Designing a small binder for a bacterial PIN domain protein

How does a small helical protein hold on to a surface that is part oily and part charged? The site on this target, a PIN domain-containing protein from bacteria, mixes aliphatic and aromatic side chains with acids, bases and stretches of loop. Covering nonpolar groups is generally favorable, but covering a polar group costs it its water, so a binder has to supply a partner in return.

Target sequence: MAKVYIETSIVSYLTARPSNNLIAAAWQKGTADWWETQRKRFSLYISEVVIEEAGRGDESAASRRLAILEDIEILQLDEKSVELSKALIGEGGIPKKALDDALHVAVSAVNRMDFLLTWNCRHIDNAEKKPKIRAIIENHGYHCPEIATPIELMGVYDDD

Starting binder, 86 residues: QKKRKLSKKEEKRLKKLVKKMIKILKEQGQGKGFDDPENEEVINEFLLLLPFADRDIIRKFLYENFPEEEADENMDLLERYLSQYQ

A model of the two together, with the target as the first chain:
Amino acid sequence: MAKVYIETSIVSYLTARPSNNLIAAAWQKGTADWWETQRKRFSLYISEVVIEEAGRGDESAASRRLAILEDIEILQLDEKSVELSKALIGEGGIPKKALDDALHVAVSAVNRMDFLLTWNCRHIDNAEKKPKIRAIIENHGYHCPEIATPIELMGVYDDD
Amino acid sequence: QKKRKLSKKEEKRLKKLVKKMIKILKEQGQGKGFDDPENEEVINEFLLLLPFADRDIIRKFLYENFPEEEADENMDLLERYLSQYQ
């Protein structure tokens, strides 16, 4: 079974109230559709970074996010992950201000995830940044997960 | 990673999808929004075509259908989404 790391933005769009923003509403629905129809095709993982981020902000919203996470396996943030996150920042793959984004990517690579599922288009799923992120990860001896959105991981709908 | 452009057929399709998406959004609190099975394919196709669209076309539709502040917020998220495909 392929291994998918669930990055915090996925949990946020899964549990947020319906948005009046056209793009956000589409992301919410695409995320919900993947969660309800596709997630059982995969082994799902999070990390302590996801838990910490999901616990921030409004108490009611945080409670909804954390409830989704209760049964998901937690990857440990080990020394290798921290070291790779520092390399991602120091070698220009991810900006210093986005340490949590670097940790998501590093944990995914060190733990040999097949996919990193995210809506974080600024620092993670960014066309200008991804080739460098991959190069840094691979130069440090790890395999880079495929960075994808829920829409990109939808299965074939009409093969039957 | 190369950008692709929408064909003229795809652009015409995207314009129809944008109109449908706006209708779905307006109906969301009335029991016929995004939960309607007929709308699932609309949303998925919209998200697959959107990154390759002419941004000015989407901006025009947003400002024609939403107050300025809401259209601005939509354009901000659109720019974030498009950063995957630069």

Every structure and every effect on binding described here is computed by a predictive model, and none is measured. The starting binder serves as the first running best, although the model cannot place it on the target with confidence. Each trial mutates the running best and is compared with it.

Trial 1. Hypothetically, would Gln28→Tyr + Ile43→Glu make this binder worse at binding the target or better? Result: Worse, by prediction. The mutations put an aromatic ring in a binder loop and a charge in place of a hydrophobic side chain in helix 2. Neither version docks convincingly, so there are no reliable contacts to explain the drop, and both mutations are discarded.

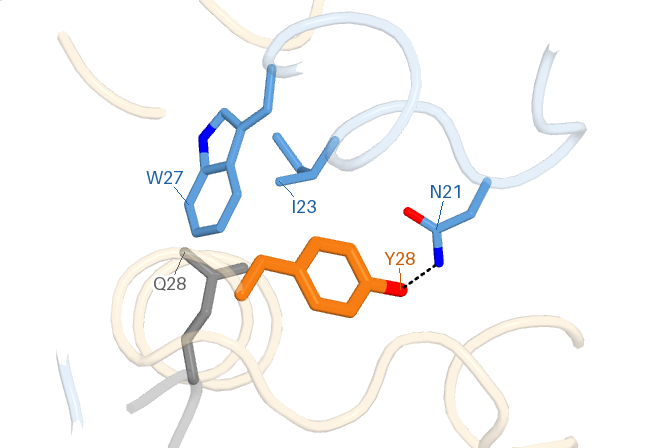
Gln28→Tyr near target Asn21, Ile23 and Trp27, with the old binder laid onto the new pose; in the close-ups the old side chain is gray, the new one orange and target residues blue. The close-ups each come from a single predicted structure, whose polar contacts are dashed; only those that persist from model to model count as bonds in the text.

Trial 2. How does Asn74→Phe affect this binder compared with the running best? Result: It is predicted to underperform. A small polar side chain in binder helix 4 becomes a large nonpolar one, and the binder's placement remains uncertain. Contacts cannot tell us why it does worse, and Asn74 stays.

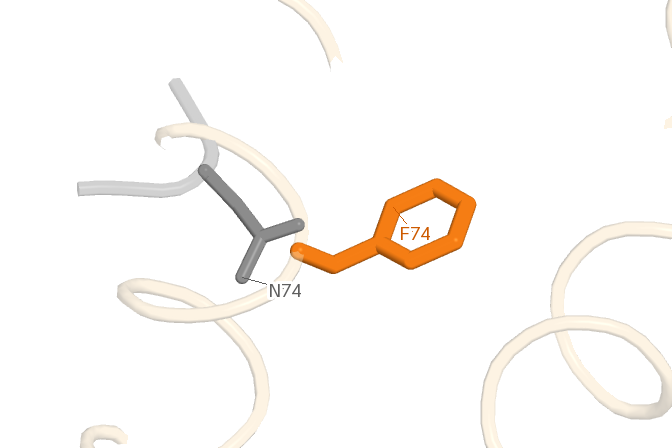
Asn74→Phe, with the old binder laid onto the new pose and no target residue close enough to draw.

Trial 3. Should Asn74→Asp + Tyr81→Phe go into the affinity-maturation round? Result: Yes; the pair seems to boost predicted binding. A well-defined complex now appears, with both helix 4 positions at the interface. Binder Asp74 rests against target Asn21, Leu22 and Ile23 and hydrogen-bonds to the backbone of Leu22, Ile23 and Ala24. These residues begin a helix, where backbone NH groups lack partners, so a carboxylate plausibly makes a good cap. Binder Phe81 lies against target Trp27, Trp119 and Thr149, a largely nonpolar patch that may prefer a ring without a hydroxyl. The credit cannot be divided, and both mutations enter the running best.

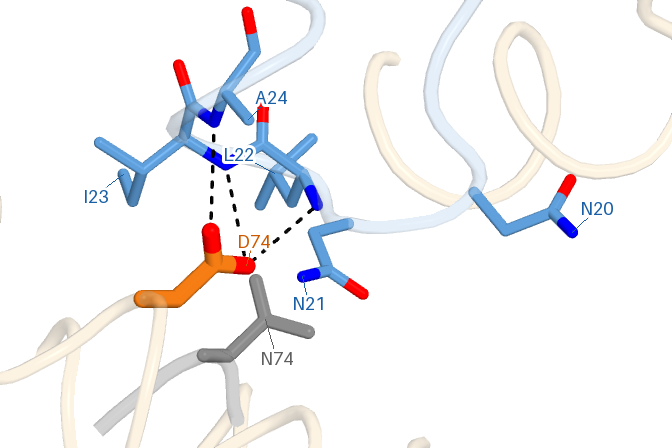
Asn74→Asp with target Asn20, Asn21, Leu22, Ile23 and Ala24.

Trial 4. How does Ile58→Glu look for binding? Result: Very poor; predicted binding deteriorates sharply. Ile58, in binder helix 3, only grazes target Ile23, yet with glutamate there the model can no longer settle on a binding mode. So faint a contact hardly explains the loss. The isoleucine may instead support the binder's own helix packing, and it is retained.

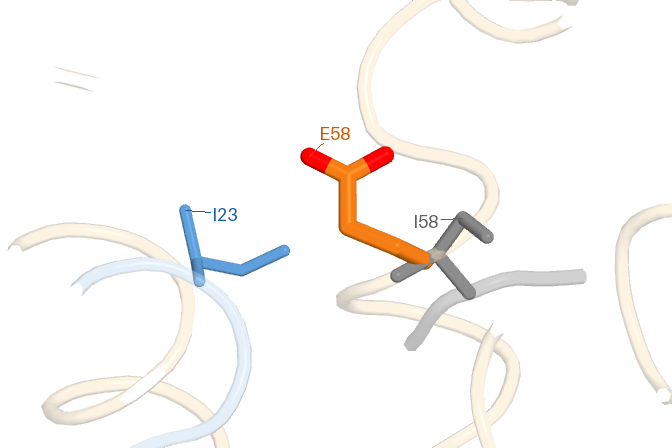
Ile58→Glu beside target Ile23, with the variant laid onto the earlier design's pose.

Trial 5. In terms of binding, is the Leu62→Trp variant an improvement or a regression over the running best? Result: A large predicted regression. Binder Leu62, also in helix 3, sits against target Leu22, and the tryptophan variant has no dependable placement. Both side chains are hydrophobic, so the likely trouble is an indole too bulky for the space. Leu62 stays.

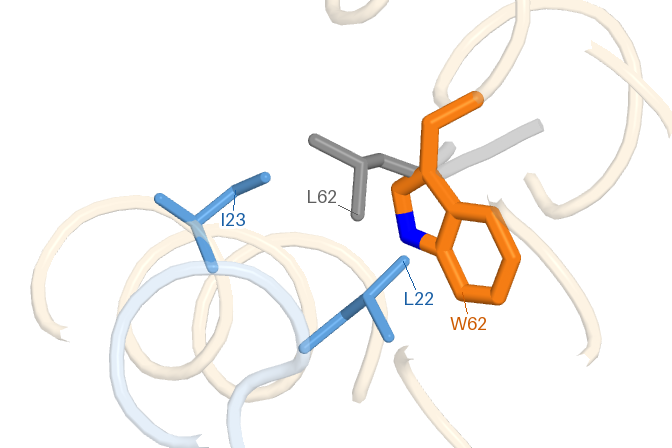
Leu62→Trp near target Leu22 and Ile23, with the variant laid onto the earlier design's pose.

Trial 6. Would Phe66→Ser + Asp74→Tyr be expected to make this binder worse at binding or better? Result: Far worse, in the prediction. Phe66, in a binder loop, covers target Leu22, while Asp74 caps the neighboring backbone. Serine offers little nonpolar surface, tyrosine cannot mimic a compact carboxylate, and the complex becomes uncertain. Either mutation could be responsible, and neither is kept.

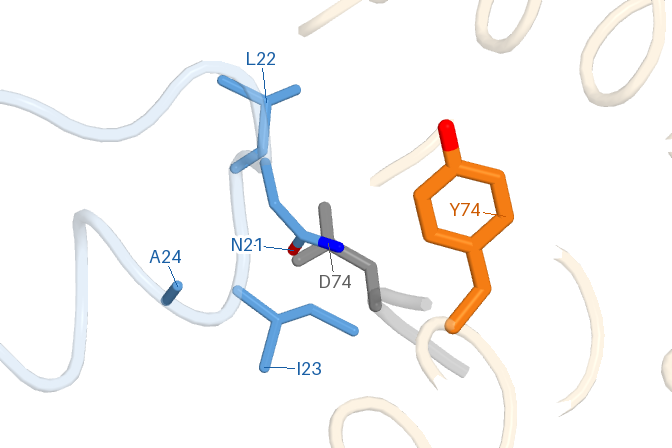
Asp74→Tyr with target Asn21, Leu22, Ile23 and Ala24.

Trial 7. How does Gln84→Lys measure up against the running best? Result: It is predicted to outperform it by a wide margin. Gln84, near the end of binder helix 4, merely brushes target Cys121, Asp125, Ala127, Lys130, Thr149 and Glu152. Lysine lies against Asp125 and forms salt bridges with both Asp125 and Glu152, while binder Phe81 gains contact with target Ile151 and Glu152. A positive charge between these acids apparently turns a loose approach into an anchor. Lys84 is carried forward.

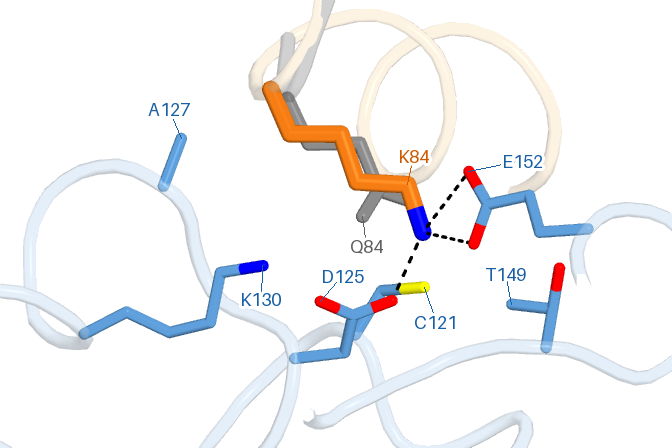
Gln84→Lys among target Cys121, Asp125, Ala127, Lys130, Thr149 and Glu152.

Trial 8. Does Glu40→Tyr + Asn44→Met belong in the affinity-maturation round? Result: Yes; modelled binding improves. In binder helix 2, Glu40 has no consistent partner, and Asn44 only skims target Asp33 and Tyr157. Tyr40 now leans on Asp33 and hydrogen-bonds to it, and Met44 lies across target Lys29 and Asp33. Elsewhere, the backbone of binder Phe34 gains a hydrogen bond to Lys29, and binder Leu47 reaches target Ala26. Exchanging an acid near Asp33 for a hydrogen-bond donor may help, as may the added nonpolar surface. The two mutations join the running best together.

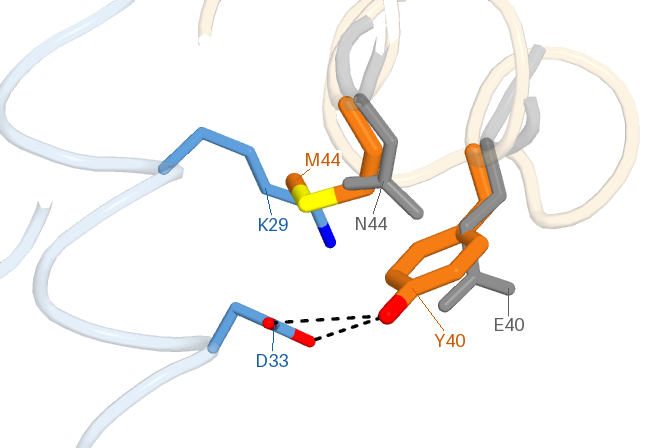
Glu40→Tyr + Asn44→Met with target Lys29 and Asp33.

Trial 9. What is the outlook for binding with Leu25→Lys + Leu47→Phe? Result: Poor; computed binding deteriorates. Leu25, in binder helix 1, touches target Asn20 and Leu22; lysine keeps both, adds Asn21 and hydrogen-bonds to the Asn20 backbone. In helix 2, Leu47 meets target Ala26, Trp27 and Ile151, whereas phenylalanine gives up Ala26 and adds Gly30, Trp119 and Pro150. Despite further gains, including a salt bridge from binder Asp35 to target Lys29, binder Phe34, Leu50 and Phe66 lose their packing against Lys29, Trp27 and Leu22, respectively. The new contacts may come at the expense of a better overall fit, and the pair is dropped.

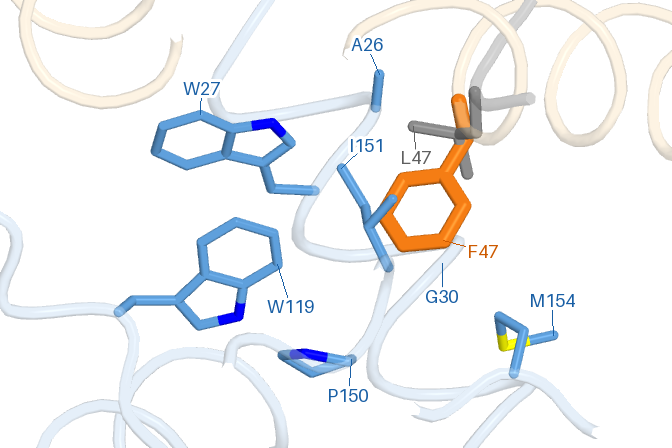
Leu47→Phe with target Ala26, Trp27, Gly30, Trp119, Pro150, Ile151 and Met154.

Trial 10. Is the Phe34→Ala + Ile43→Leu variant a step forward or back from the running best? Result: A large step back in predicted binding. Phe34, in a binder loop, covers target Ala25 and Lys29, and Ile43 in helix 2 also presses on Lys29. After the mutations, the model loses confidence in the complex. Removing a whole ring is the more drastic change, but the altered branching at position 43 could matter too. Both original residues remain.

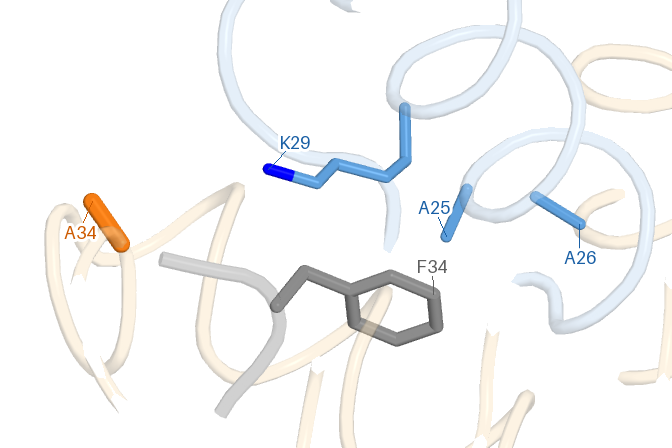
Phe34→Ala near target Ala25, Ala26 and Lys29, with the variant laid onto the earlier design's pose.

Trial 11. Hypothetically, would Gln28→Asn weaken binding or strengthen it? Result: Neither, according to the model. Gln28, in a binder loop, rests on target Pro18, which the shorter asparagine scarcely reaches. That contact seems to contribute little, and the running best keeps Gln28.

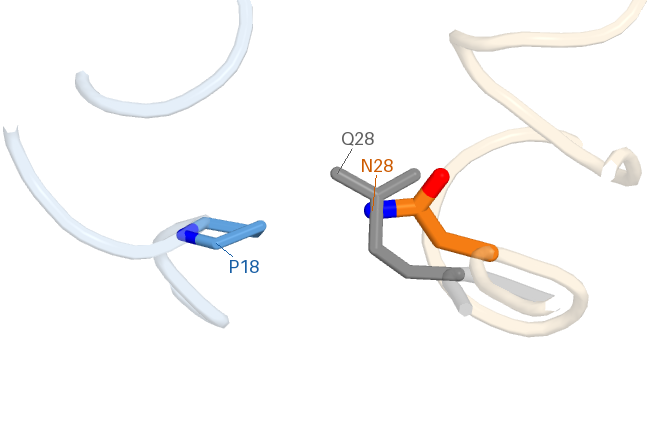
Gln28→Asn beside target Pro18.

Trial 12. How does Phe52→Tyr + Asp72→Lys compare with the running best? Result: It probably matches it in predicted binding. Binder Phe52, in a loop, touches target Tyr157, and tyrosine does not maintain that contact. Position 72 in helix 4 has no lasting target partner with either charge, while binder Met21 picks up target Leu22. Both mutated positions look peripheral, though opposing effects could cancel. Neither mutation is adopted.

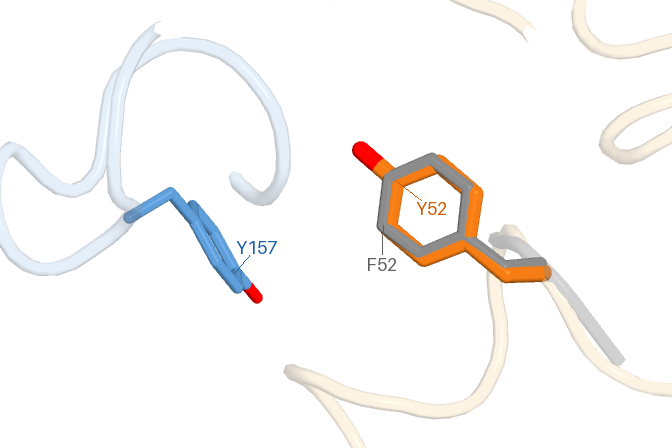
Phe52→Tyr beside target Tyr157.

Trial 13. Should Tyr40→Asp + Leu47→Phe be taken into affinity maturation? Result: Optional; predicted binding seems unaffected. Binder position 40 trades its hydrogen bond and packing with target Asp33 for a salt bridge with Lys29. Phe47 keeps the leucine's contacts with target Ala26, Trp27 and Ile151 and adds Gly30 and Tyr157, while binder Met44 shifts from Asp33 to Tyr157. Gains and losses appear to balance, and the running best is unchanged.

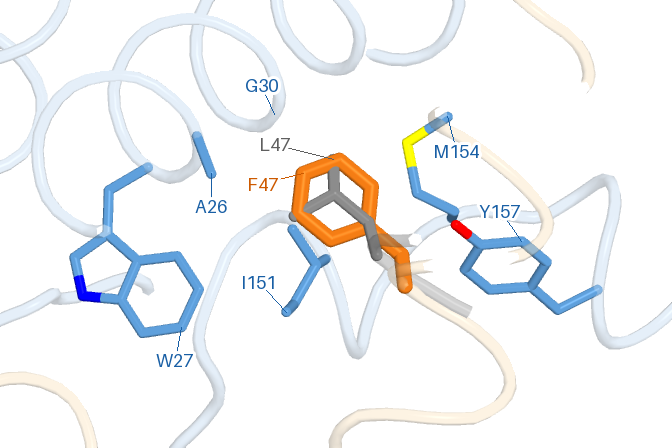
Leu47→Phe with target Ala26, Trp27, Gly30, Ile151, Met154 and Tyr157.

Trial 14. How does Leu47→Phe + Arg80→Asp look for binding? Result: Poor; binding is predicted to decline. Arg80, in binder helix 4, lies near the like-charged target Arg122, and aspartate removes that pairing and touches Cys121. Phe47 again reaches target Gly30 and Tyr157, but this time loses Trp27. Binder Tyr40 and Met44 both let go of target Asp33, which suggests that the larger ring may displace helix 2. The pair is set aside.

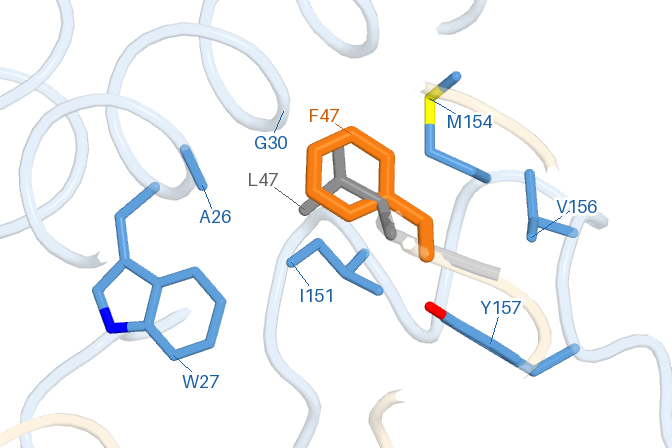
Leu47→Phe with target Ala26, Trp27, Gly30, Ile151, Met154, Val156 and Tyr157.

Trial 15. In terms of binding, is Phe34→Met an improvement or a regression? Result: Neither; it is predicted to perform on par. In the binder loop, methionine keeps the contact with target Ala25 and the backbone hydrogen bond to Lys29, though it no longer packs against that lysine. Binder Met21 also gains target Leu22. A sizeable nonpolar side chain seems sufficient here, aromatic or not. With no gain, Phe34 stays.

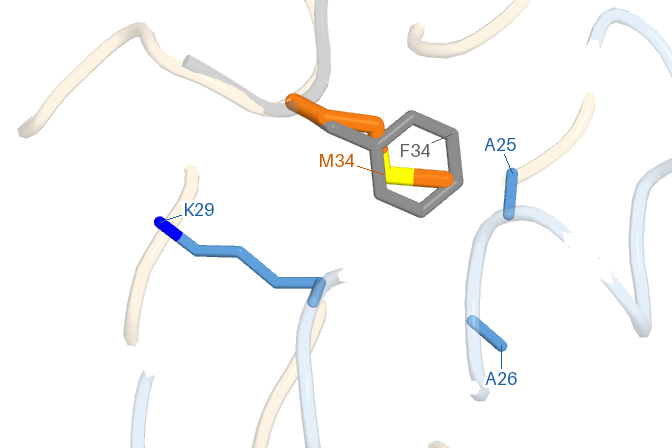
Phe34→Met with target Ala25, Ala26 and Lys29.

Trial 16. Would Tyr40→Asp alone make this binder worse at binding or better? Result: Worse, as modelled. Binder Asp40 again forms a salt bridge with target Lys29 and gives up the tyrosine's hold on Asp33. Also lost are the backbone hydrogen bond from binder Phe34 to Lys29, the Met44 contact with Asp33 and the Phe81 contact with target Glu152. An exposed salt bridge is apparently a poor exchange for all this, and Phe47 may have offset the cost in trial 13. Tyr40 is retained.

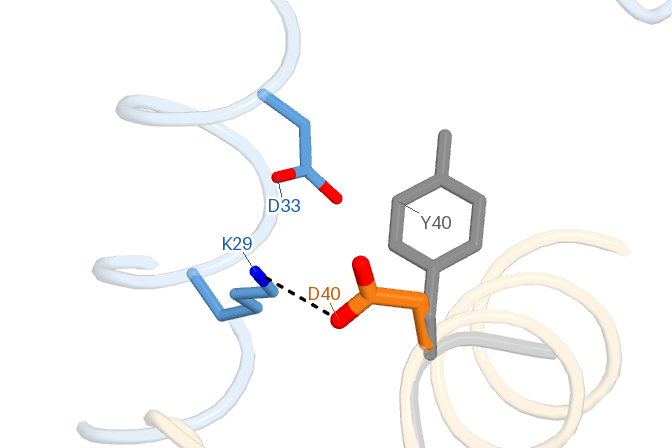
Tyr40→Asp with target Lys29 and Asp33.

Trial 17. How does Arg80→Asp on its own compare with the running best? Result: Its predicted binding is about the same. Binder Asp80 touches target Cys121 and replaces the like-charge pairing with a salt bridge to Arg122. That sounds favorable, but water may screen both the repulsion and the attraction. The outcome also points toward Phe47, or the combination, as the problem in trial 14. Arg80 stays.

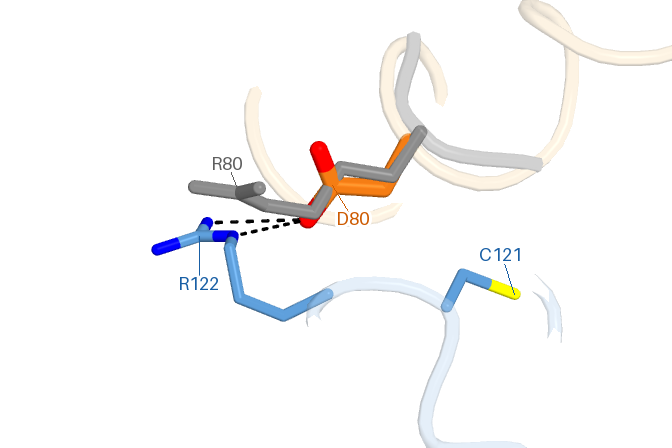
Arg80→Asp with target Cys121 and Arg122.

Trial 18. Should Leu25→Lys + Ile58→Met go into the affinity-maturation round? Result: No; the pair seems to undermine predicted binding severely. Binder Lys25 again hydrogen-bonds to the backbone of target Asn20 and touches Asn21 and Leu22, while neither isoleucine nor methionine at position 58 makes lasting contact with the target. Binder Met21 gains target Leu22, but Leu62 loses it, Leu50 leaves target Trp27, and Asp74 loses its hydrogen bond to the Ala24 backbone. Disturbed packing within the binder could account for these scattered losses, though the blame cannot be assigned to one mutation. Both are rejected.

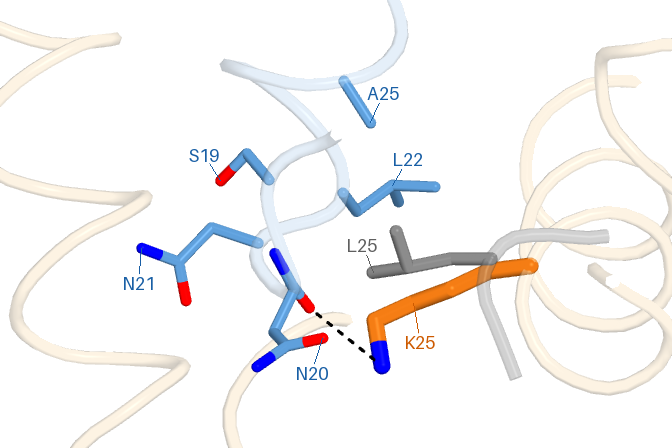
Leu25→Lys with target Ser19, Asn20, Asn21, Leu22 and Ala25.

The best design overall is the one from trial 8, carrying Glu40→Tyr + Asn44→Met + Asn74→Asp + Tyr81→Phe + Gln84→Lys. It has a confidently modelled interface and is predicted to bind far better than the starting design.

Final binder: QKKRKLSKKEEKRLKKLVKKMIKILKEQGQGKGFDDPENYEVIMEFLLLLPFADRDIIRKFLYENFPEEEADEDMDLLERFLSKYQ

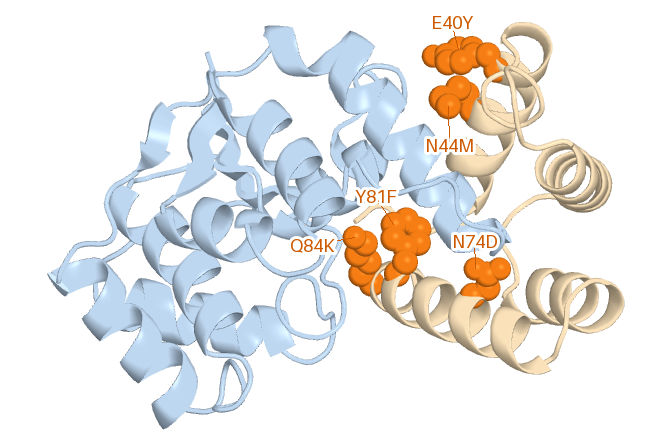
The whole final complex, with the target in pale blue, the binder in pale orange and the side chains that differ from the start as orange spheres.

So what does this target want from a binder? The predictions favor three features on helix 4: a small acid at 74 to cap the target backbone from Leu22 to Ala24, a nonpolar ring at 81 against Trp27, Trp119 and Ile151, and a positive charge at 84 between Asp125 and Glu152. Lys84 is the clearest single gain, since the other two arrived together. On helix 2, they favor tyrosine at 40 to hydrogen-bond with target Asp33 and methionine at 44 across Lys29 and Asp33. Around these, the modelled interface relies on well-fitting hydrophobic side chains: binder Leu25, Leu62 and Phe66 on target Leu22, Leu47 and Leu50 on Trp27, and phenylalanine or methionine at 34 on Ala25.

The predictions argue against tryptophan at binder position 62, aspartate alone at 40 and an aromatic ring at 74, and for leaving Ile58 in place even though it hardly meets the target. Lysine at 25, alanine at 34 and serine at 66 appear only in losing pairs, so they are suspect without being individually tested, and phenylalanine at 47 never yields a better design. Positions 28, 52, 72 and 80 seem to tolerate some change. Throughout, a new salt bridge or hydrogen bond is predicted to be worth little if the surrounding packing is lost.